Mutating a helical minibinder against crystal protein ET79

The site on crystal protein ET79, from Hyphomicrobiales, poses a problem of mixed chemistry. Its loops and strands expose isoleucine, methionine and aromatic side chains among polar amides and an aspartate. A binder has to cover the greasy parts without leaving the polar groups stripped of water and unpartnered. All structures and binding changes described here were computed, and none was observed experimentally.

Target sequence: MSDVTETAKGSAAEKRGPIERSARSVVCQLQNQTSVILMLLQDSLQLEHGEWTVYPPQNIYPNQLVQWQSDSNGFMTGTEGRCTYQFIANTGSGPMIGNVKLHWDNPYVGSNSYSIEVTPPPYDGDYDGGGGDNSTVTFHVYRKG

Starting binder, 63 residues: QLFSEEQTKQFKQQLKRTKKLNKEEEKENPDEKKSPEAKKHRKQVKKWFKLAEELIKKNERLQ

The starting binder engaged the site mainly through its first and third helices. The first ran past target Met39, Leu41, Gln42 and Asp43, while the third lay across target Tyr61, Ile37, Ile88 and the stretch from Pro95 to Ile97. Each variant was compared with the parent sequence, meaning the best design up to that point.

1. Applied to this binder, Phe11→Val was predicted to be detrimental to binding. In the first helix, the phenylalanine ring had rested against target Gln86 and Ile97, and with valine no reliable bound arrangement emerged. Valine is shorter and less comfortable in a helix, so it probably could not fill the same space. The parent sequence was kept.

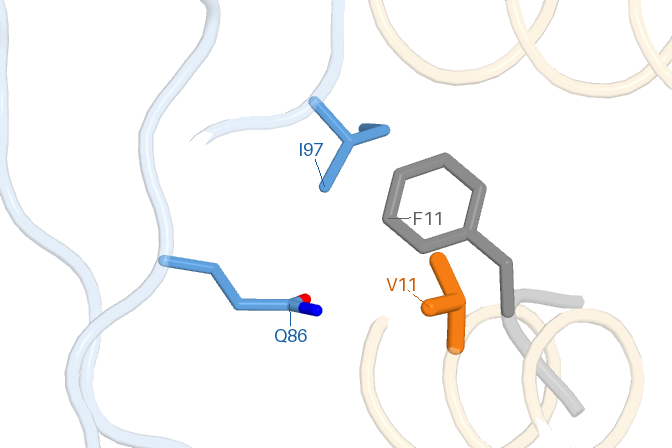
Binder Phe11→Val beside target Gln86 and Ile97, with the old side chain in gray, the new one in orange and target residues in blue. Throughout, dashed lines are the polar contacts of just the one model drawn; the text counts only contacts that most of the models share.

2. For the Trp48→Phe variant, the modelled interface bound better. This third-helix position faced a hydrophobic patch formed by target Ile37, Met39, Phe87 and Ile88, and phenylalanine preserved all those contacts. Binder Gln44 also gained contact with target Pro62, and binder Leu51 with target Ile88. The smaller ring may have let the helix settle more closely. This variant became the parent sequence.

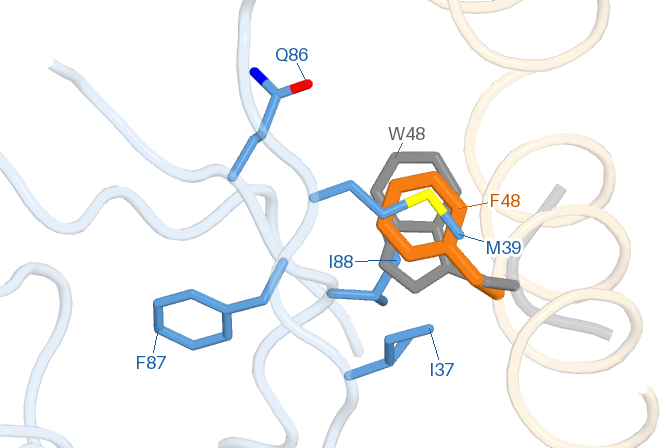
Binder Trp48→Phe among target Ile37, Met39, Gln86, Phe87 and Ile88.

3. With His41→Gln + Leu51→Tyr, predicted binding deteriorated sharply. Both positions lay in the third helix, where histidine had met target Tyr61 and leucine had met target Ile88. The variant had no dependable pose. A bulky, hydroxyl-bearing ring may fit poorly against Ile88, but the two mutations were not separated, and neither was kept.

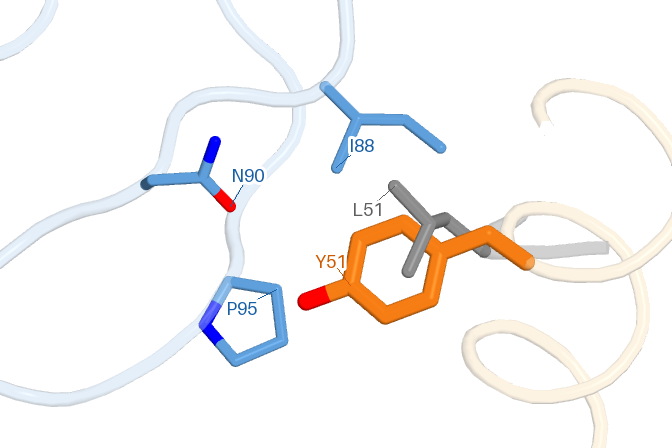
Binder Leu51→Tyr near target Ile88, Asn90 and Pro95.

4. In this binder, Gln14→Trp + Phe48→Leu greatly reduced predicted binding. Gln14, in the first helix, had lain against target Leu41, and Phe48 had covered the patch around target Ile37 and Met39. The model could no longer place the binder with confidence. Crowding by the indole, loss of the flat phenyl face, or both could have been responsible, and the pair was discarded.

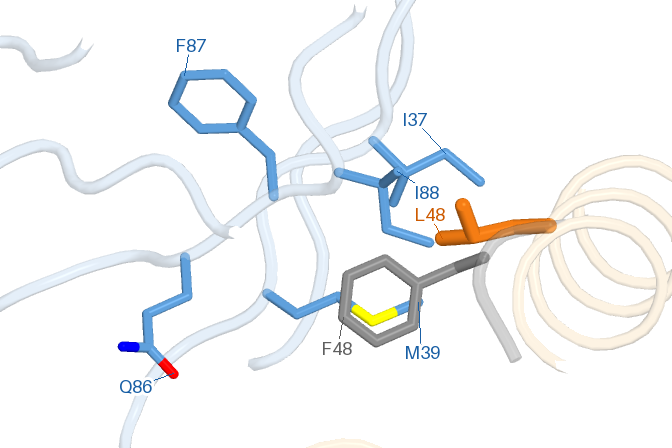
Binder Phe48→Leu with target Ile37, Met39, Gln86, Phe87 and Ile88.

5. Glu25→Lys + Leu51→His was predicted to be highly detrimental to binding. Glu25, in the first helix, had only grazed target Gln58 and Asn59, whereas Leu51 had made a hydrophobic contact with target Ile88. No convincing complex formed. A polar imidazole is a plausible misfit beside isoleucine, although the charge reversal could also have mattered. The parent sequence stood.

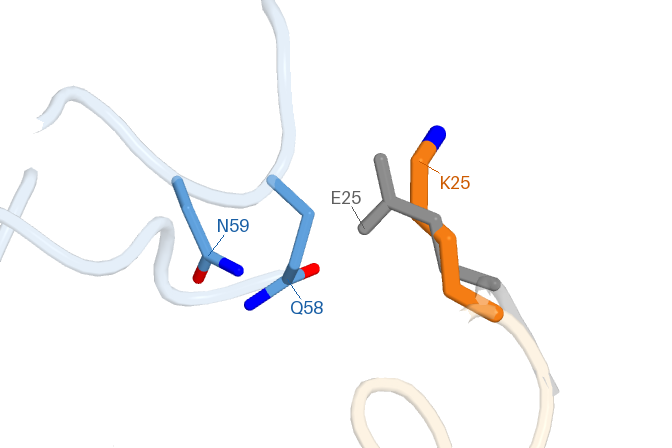
Binder Glu25→Lys near target Gln58 and Asn59.

6. The Leu21→Val + His41→Phe variant bound much worse in the model, and the binder shifted on the target. In the first helix, Leu21 had touched target Gln42 and Gln58, while valine met Gln58 and Asn59. Phe41 still lay against target Tyr61. Binder Phe11 gained target Met39 and Ile88, and binder Gln14 gained a hydrogen bond to the Met39 backbone. However, binder Asn22 lost its hydrogen bond to target Asn59, and binder Gln44 and Val45 came away from target Ile37 and Met39, respectively. The new contacts apparently did not compensate, and the variant was dropped.

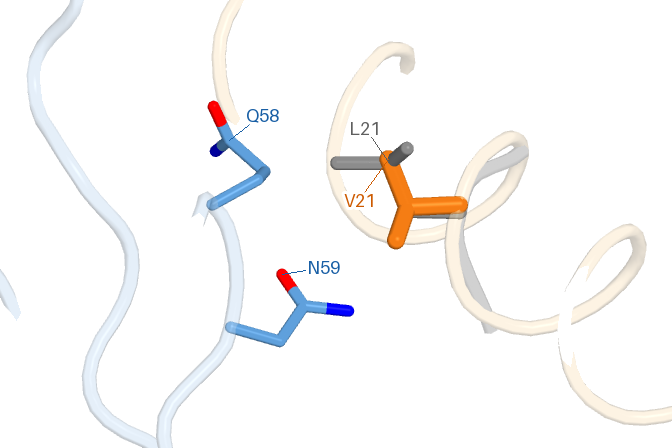
Binder Leu21→Val beside target Gln58 and Asn59, with the earlier binder superposed on the new pose.

7. With Gln44→His + Glu54→Arg, predicted binding improved. Both mutations were in the third helix. Histidine kept the glutamine's contacts with target Ile37 and Pro62 and added Tyr61, a reasonable neighbor for a flat ring. Glu54 had had no consistent partner, and arginine merely brushed target Asn90 and Pro95. The gain could not be assigned to either mutation alone, and both went forward.

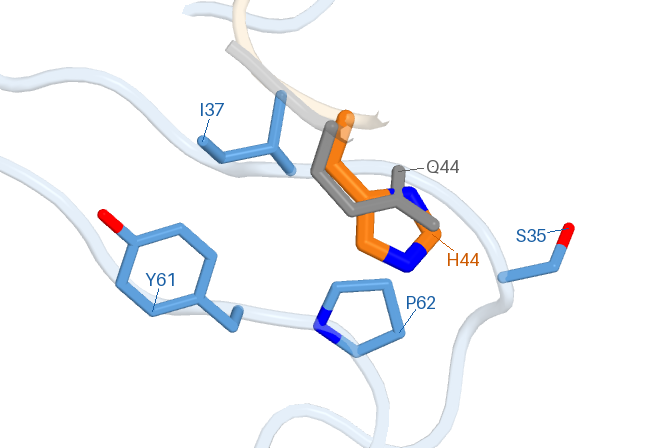
Binder Gln44→His among target Ser35, Ile37, Tyr61 and Pro62.

8. Thr18→Asn + Lys50→Arg boosted predicted binding. In the first helix, asparagine retained the threonine's contact with target Met39 and added a hydrogen bond to target Gln58. An amide suits such a boundary between nonpolar and polar surface. Position 50, in the third helix, made no lasting target contact with either side chain. The hydrogen bond was therefore the likelier explanation, though it was not tested alone. Both mutations entered the parent sequence.

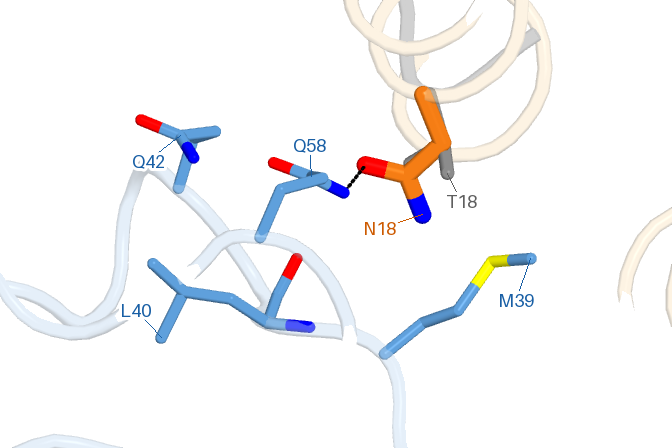
Binder Thr18→Asn with target Met39, Leu40, Gln42 and Gln58.

9. Applied together, Phe3→Leu + Arg54→Gln were predicted to benefit binding. In the N-terminal loop, leucine took over the phenylalanine's contact with target Ile97. Gln54 stayed marginal, skimming target Pro95 but no longer Asn90, while neighboring binder Leu55 picked up contact with target Met96. A subtle improvement in fit was possible, but these small changes did not clearly explain the result. The variant became the parent sequence.

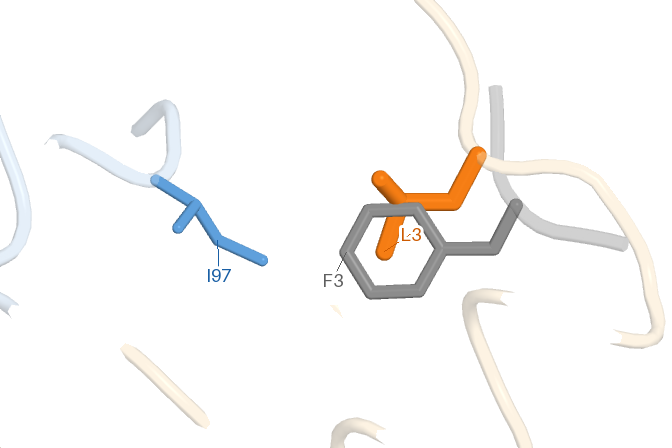
Binder Phe3→Leu beside target Ile97.

10. For the His44→Gln + Lys58→Leu variant, predicted binding was about the same. Glutamine kept target Pro62 but gave up Ile37 and Tyr61. Farther along the third helix, the lysine's hydrogen bond to the backbone of target Ser93 gave way to glancing leucine contacts with Ser93 and Pro95. Neither lost interaction seemed essential in this background, and the parent sequence was retained.

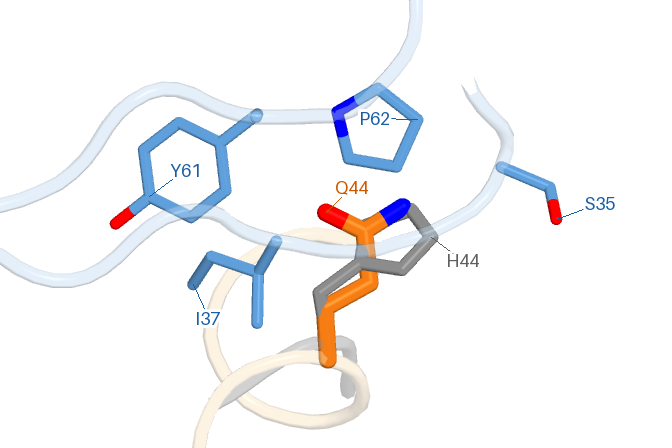
Binder His44→Gln near target Ser35, Ile37, Tyr61 and Pro62.

11. With His41→Gln + His44→Gln, predicted binding held steady. Gln41 still lay against target Tyr61, while Gln44 kept target Ile37 and Pro62 and lost Tyr61. This part of the site apparently accepted amides in place of rings. That pointed toward Leu51→Tyr as the trouble in variant 3, although the background had since changed. Neither mutation was adopted.

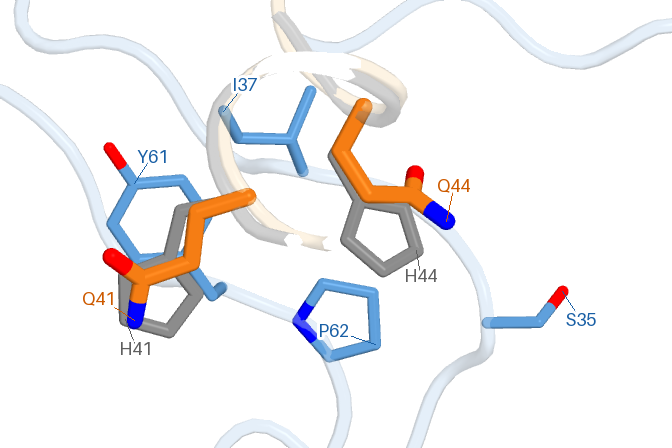
Binder His44→Gln + His41→Gln with target Ser35, Ile37, Tyr61 and Pro62.

12. His41→Ile + His44→Phe did not appreciably alter predicted binding. Isoleucine maintained the contact with target Tyr61, and phenylalanine reproduced those with target Ile37, Tyr61 and Pro62. Since polar and nonpolar pairs performed alike, this edge of the interface probably needed covering more than it needed a particular chemistry. The histidines stayed.

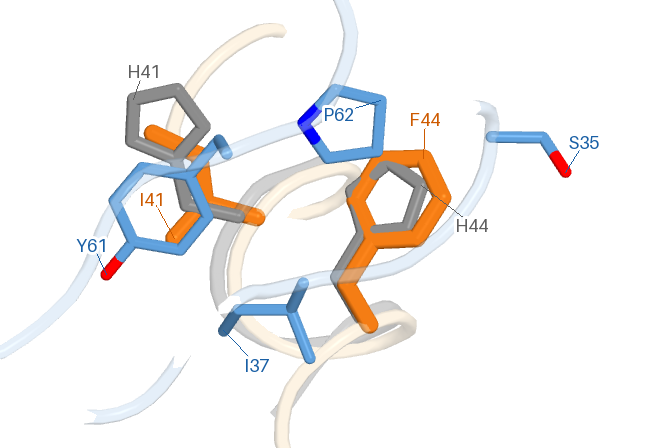
Binder His44→Phe + His41→Ile with target Ser35, Ile37, Tyr61 and Pro62.

13. Gln1→Met + Phe48→Tyr was predicted to be neutral for binding. The N-terminal residue traded a faint contact with target Met96 for another with Ser93. Tyrosine covered the same hydrophobic patch as phenylalanine and added a hydrogen bond to target Gln86. That bond may only have repaid the cost of taking the hydroxyl out of water. The parent sequence was unchanged.

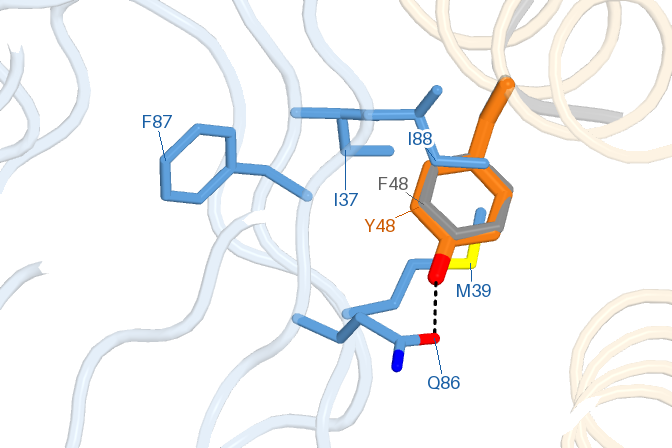
Binder Phe48→Tyr among target Ile37, Met39, Gln86, Phe87 and Ile88.

14. The Leu21→Met variant bound no differently in the model. Like leucine, methionine lay against target Gln42 and Gln58. Its flexible chain presumably had the reach to span both glutamines, which valine had not done in variant 6. Leucine was kept.

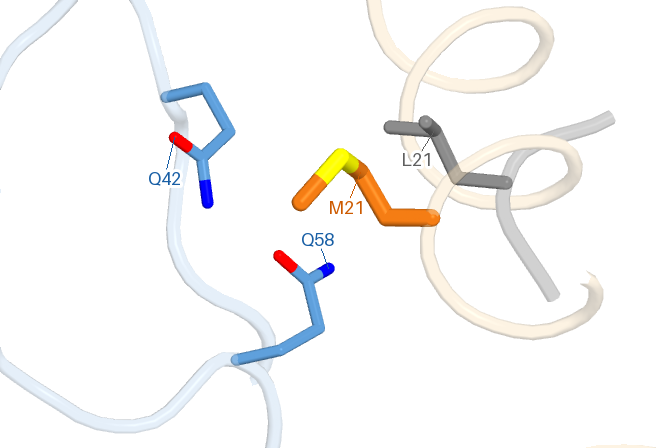
Binder Leu21→Met beside target Gln42 and Gln58.

15. With Phe48→His + Lys58→Glu, predicted binding deteriorated severely. Phe48 had covered the hydrophobic patch and Lys58 had bonded to the backbone of target Ser93, but the variant could not be placed reliably. Losing the lysine had been tolerated in variant 10, so suspicion fell on the smaller, polar ring at 48, although the new negative charge was not cleared. Both mutations were rejected.

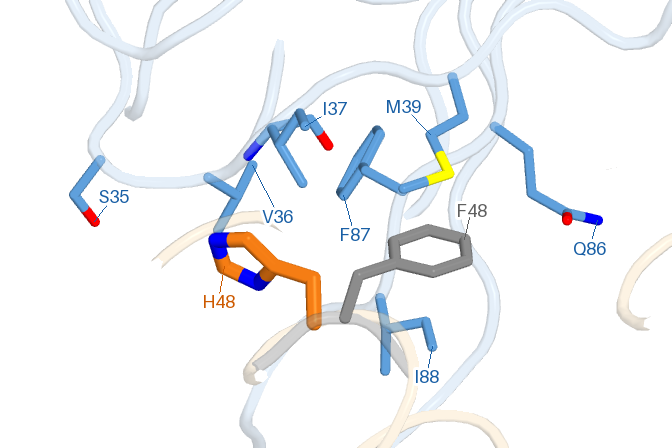
Binder Phe48→His near target Ile37, Met39, Phe87 and Ile88, with the variant superposed on the earlier design's pose.

16. In this binder, Gln1→Gly + Arg17→Glu strongly reduced predicted binding. Position 1 remained peripheral, just brushing target Pro95 as well as Met96. In the first helix, Arg17 had lain against target Gln42 and formed a salt bridge with Asp43, whereas glutamate held no target contact. Binder Phe11 also exchanged target Gln86 for Ile88. Replacing an attractive charge pair with a repulsive one was the most plausible cause. The parent sequence was kept.

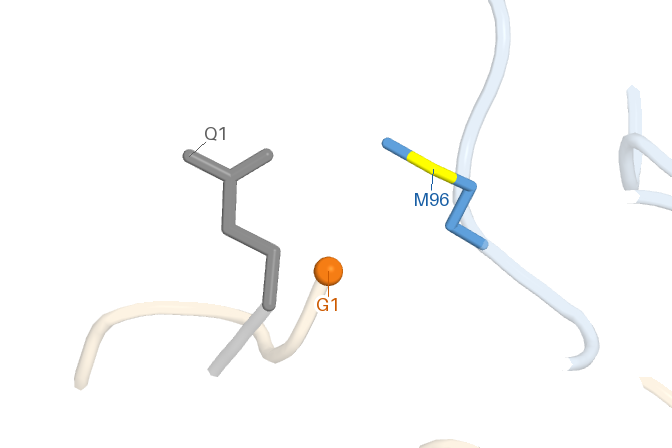
Binder Gln1→Gly near target Met96.

17. Gln14→Thr + Asn22→Ile was predicted to be very detrimental to binding. Threonine only grazed target Leu41 and Gln86, where glutamine had rested firmly on Leu41. Isoleucine stayed near target Asn59 but could not replace the asparagine's hydrogen bond. Binder Leu21 lost target Gln42, and binder Phe11 again exchanged Gln86 for Ile88. The two β-branched residues seemed to loosen the first helix's hold, and neither was retained.

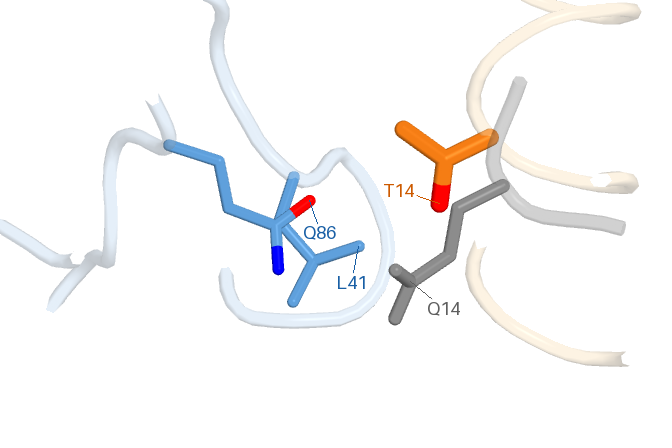
Binder Gln14→Thr beside target Leu41 and Gln86.

18. For the Leu21→Tyr + Phe48→Leu variant, the modelled interface bound far worse and the pose moved. Tyrosine kept target Gln58 but lost Gln42. Leu48 touched target Ile37 and Pro62, having left Met39, Phe87 and Ile88. Binder Phe11, Leu15 and Val45 gained target Ile88, Met39 and Tyr61, respectively, while binder Arg17, His44 and Val45 lost Gln42, Ile37 and Met39. Together with variant 4, this suggested that leucine could not hold the patch, though it was never tested alone. The variant was discarded.

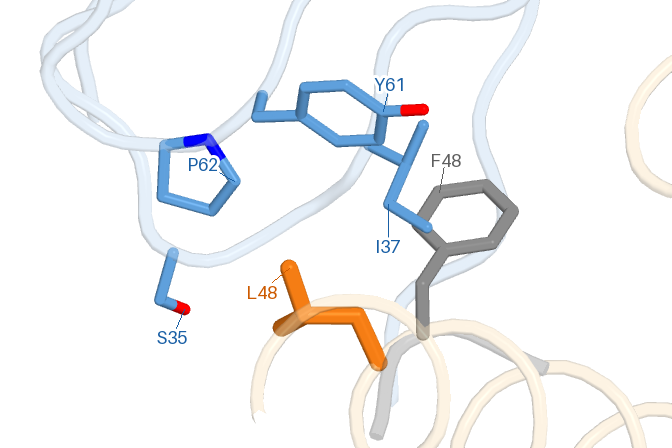
Binder Phe48→Leu near target Ser35, Ile37, Tyr61 and Pro62, with the earlier binder superposed on the new pose.

19. With Leu51→Val + Leu55→Met, predicted binding fell steeply. Valine kept target Ile88 and added Pro95, while methionine kept target Pro95, Met96 and Ile97 and added Ile88. Elsewhere, binder His44 lost target Tyr61, and binder Lys58 lost its hydrogen bond to Ser93. Similar losses had been tolerated in variant 10, so the contacts did not account for the size of the drop. The parent sequence stood.

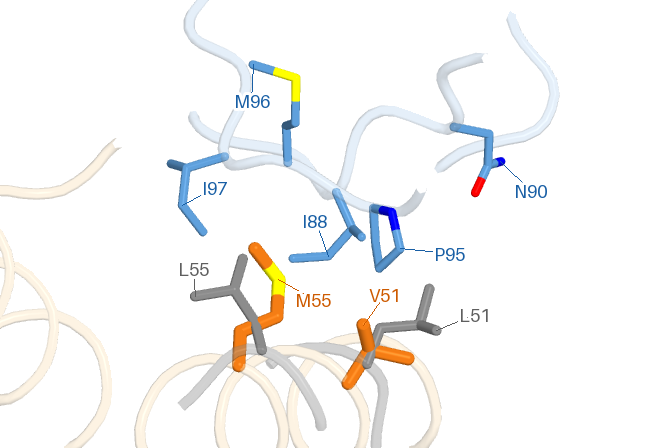
Binder Leu55→Met + Leu51→Val with target Ile88, Asn90, Pro95, Met96 and Ile97.

The best design overall was variant 9, carrying Phe3→Leu + Thr18→Asn + Gln44→His + Trp48→Phe + Lys50→Arg + Glu54→Gln relative to the start. It was predicted to bind far better than the starting binder, with a confidently modelled interface.

Final sequence: QLLSEEQTKQFKQQLKRNKKLNKEEEKENPDEKKSPEAKKHRKHVKKFFRLAEQLIKKNERLQ

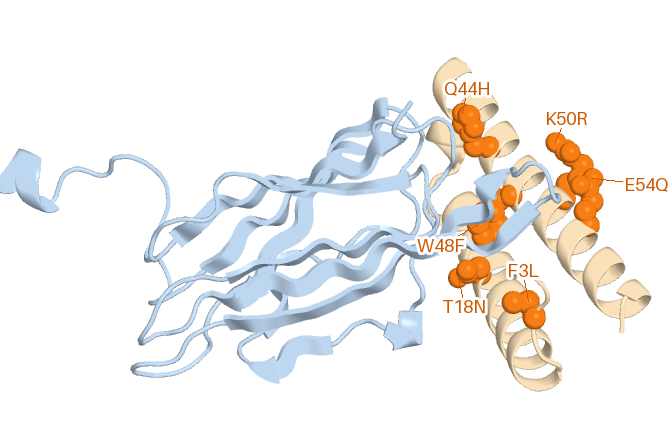
The whole final complex, with the target in pale blue, the binder in pale orange and side chains that differ from the start as orange spheres.

At the center of this site, the predictions favored a six-membered aromatic ring at binder position 48, over target Ile37, Met39, Phe87 and Ile88. Phenylalanine outperformed tryptophan, and tyrosine appeared equally acceptable. Around it, binder Val45 and Phe49 covered target Met39, while leucines at 51 and 55 met target Ile88 and the Pro95 to Ile97 stretch. Target Ile97 was also covered by binder Leu3 and Phe11, where the ring was preferred to valine.

Along the first helix, the predictions favored matched polar partners: binder Arg17 for target Asp43, Asn18 for Gln58 and Asn22 for Asn59. They also favored glutamine at 14 against target Leu41, and leucine or methionine at 21 across target Gln42 and Gln58. Binder positions 41 and 44, beside target Tyr61, accepted several chemistries.

The changes to avoid were valine at 11 and, less certainly because they came in pairs, leucine or histidine at 48, replacement of Leu51, an acid at 17, and residues at 14, 21 and 22 that gave up their reach, fit or hydrogen bonding. Extra contacts alone were no assurance of better predicted binding, especially when the binder shifted to make them.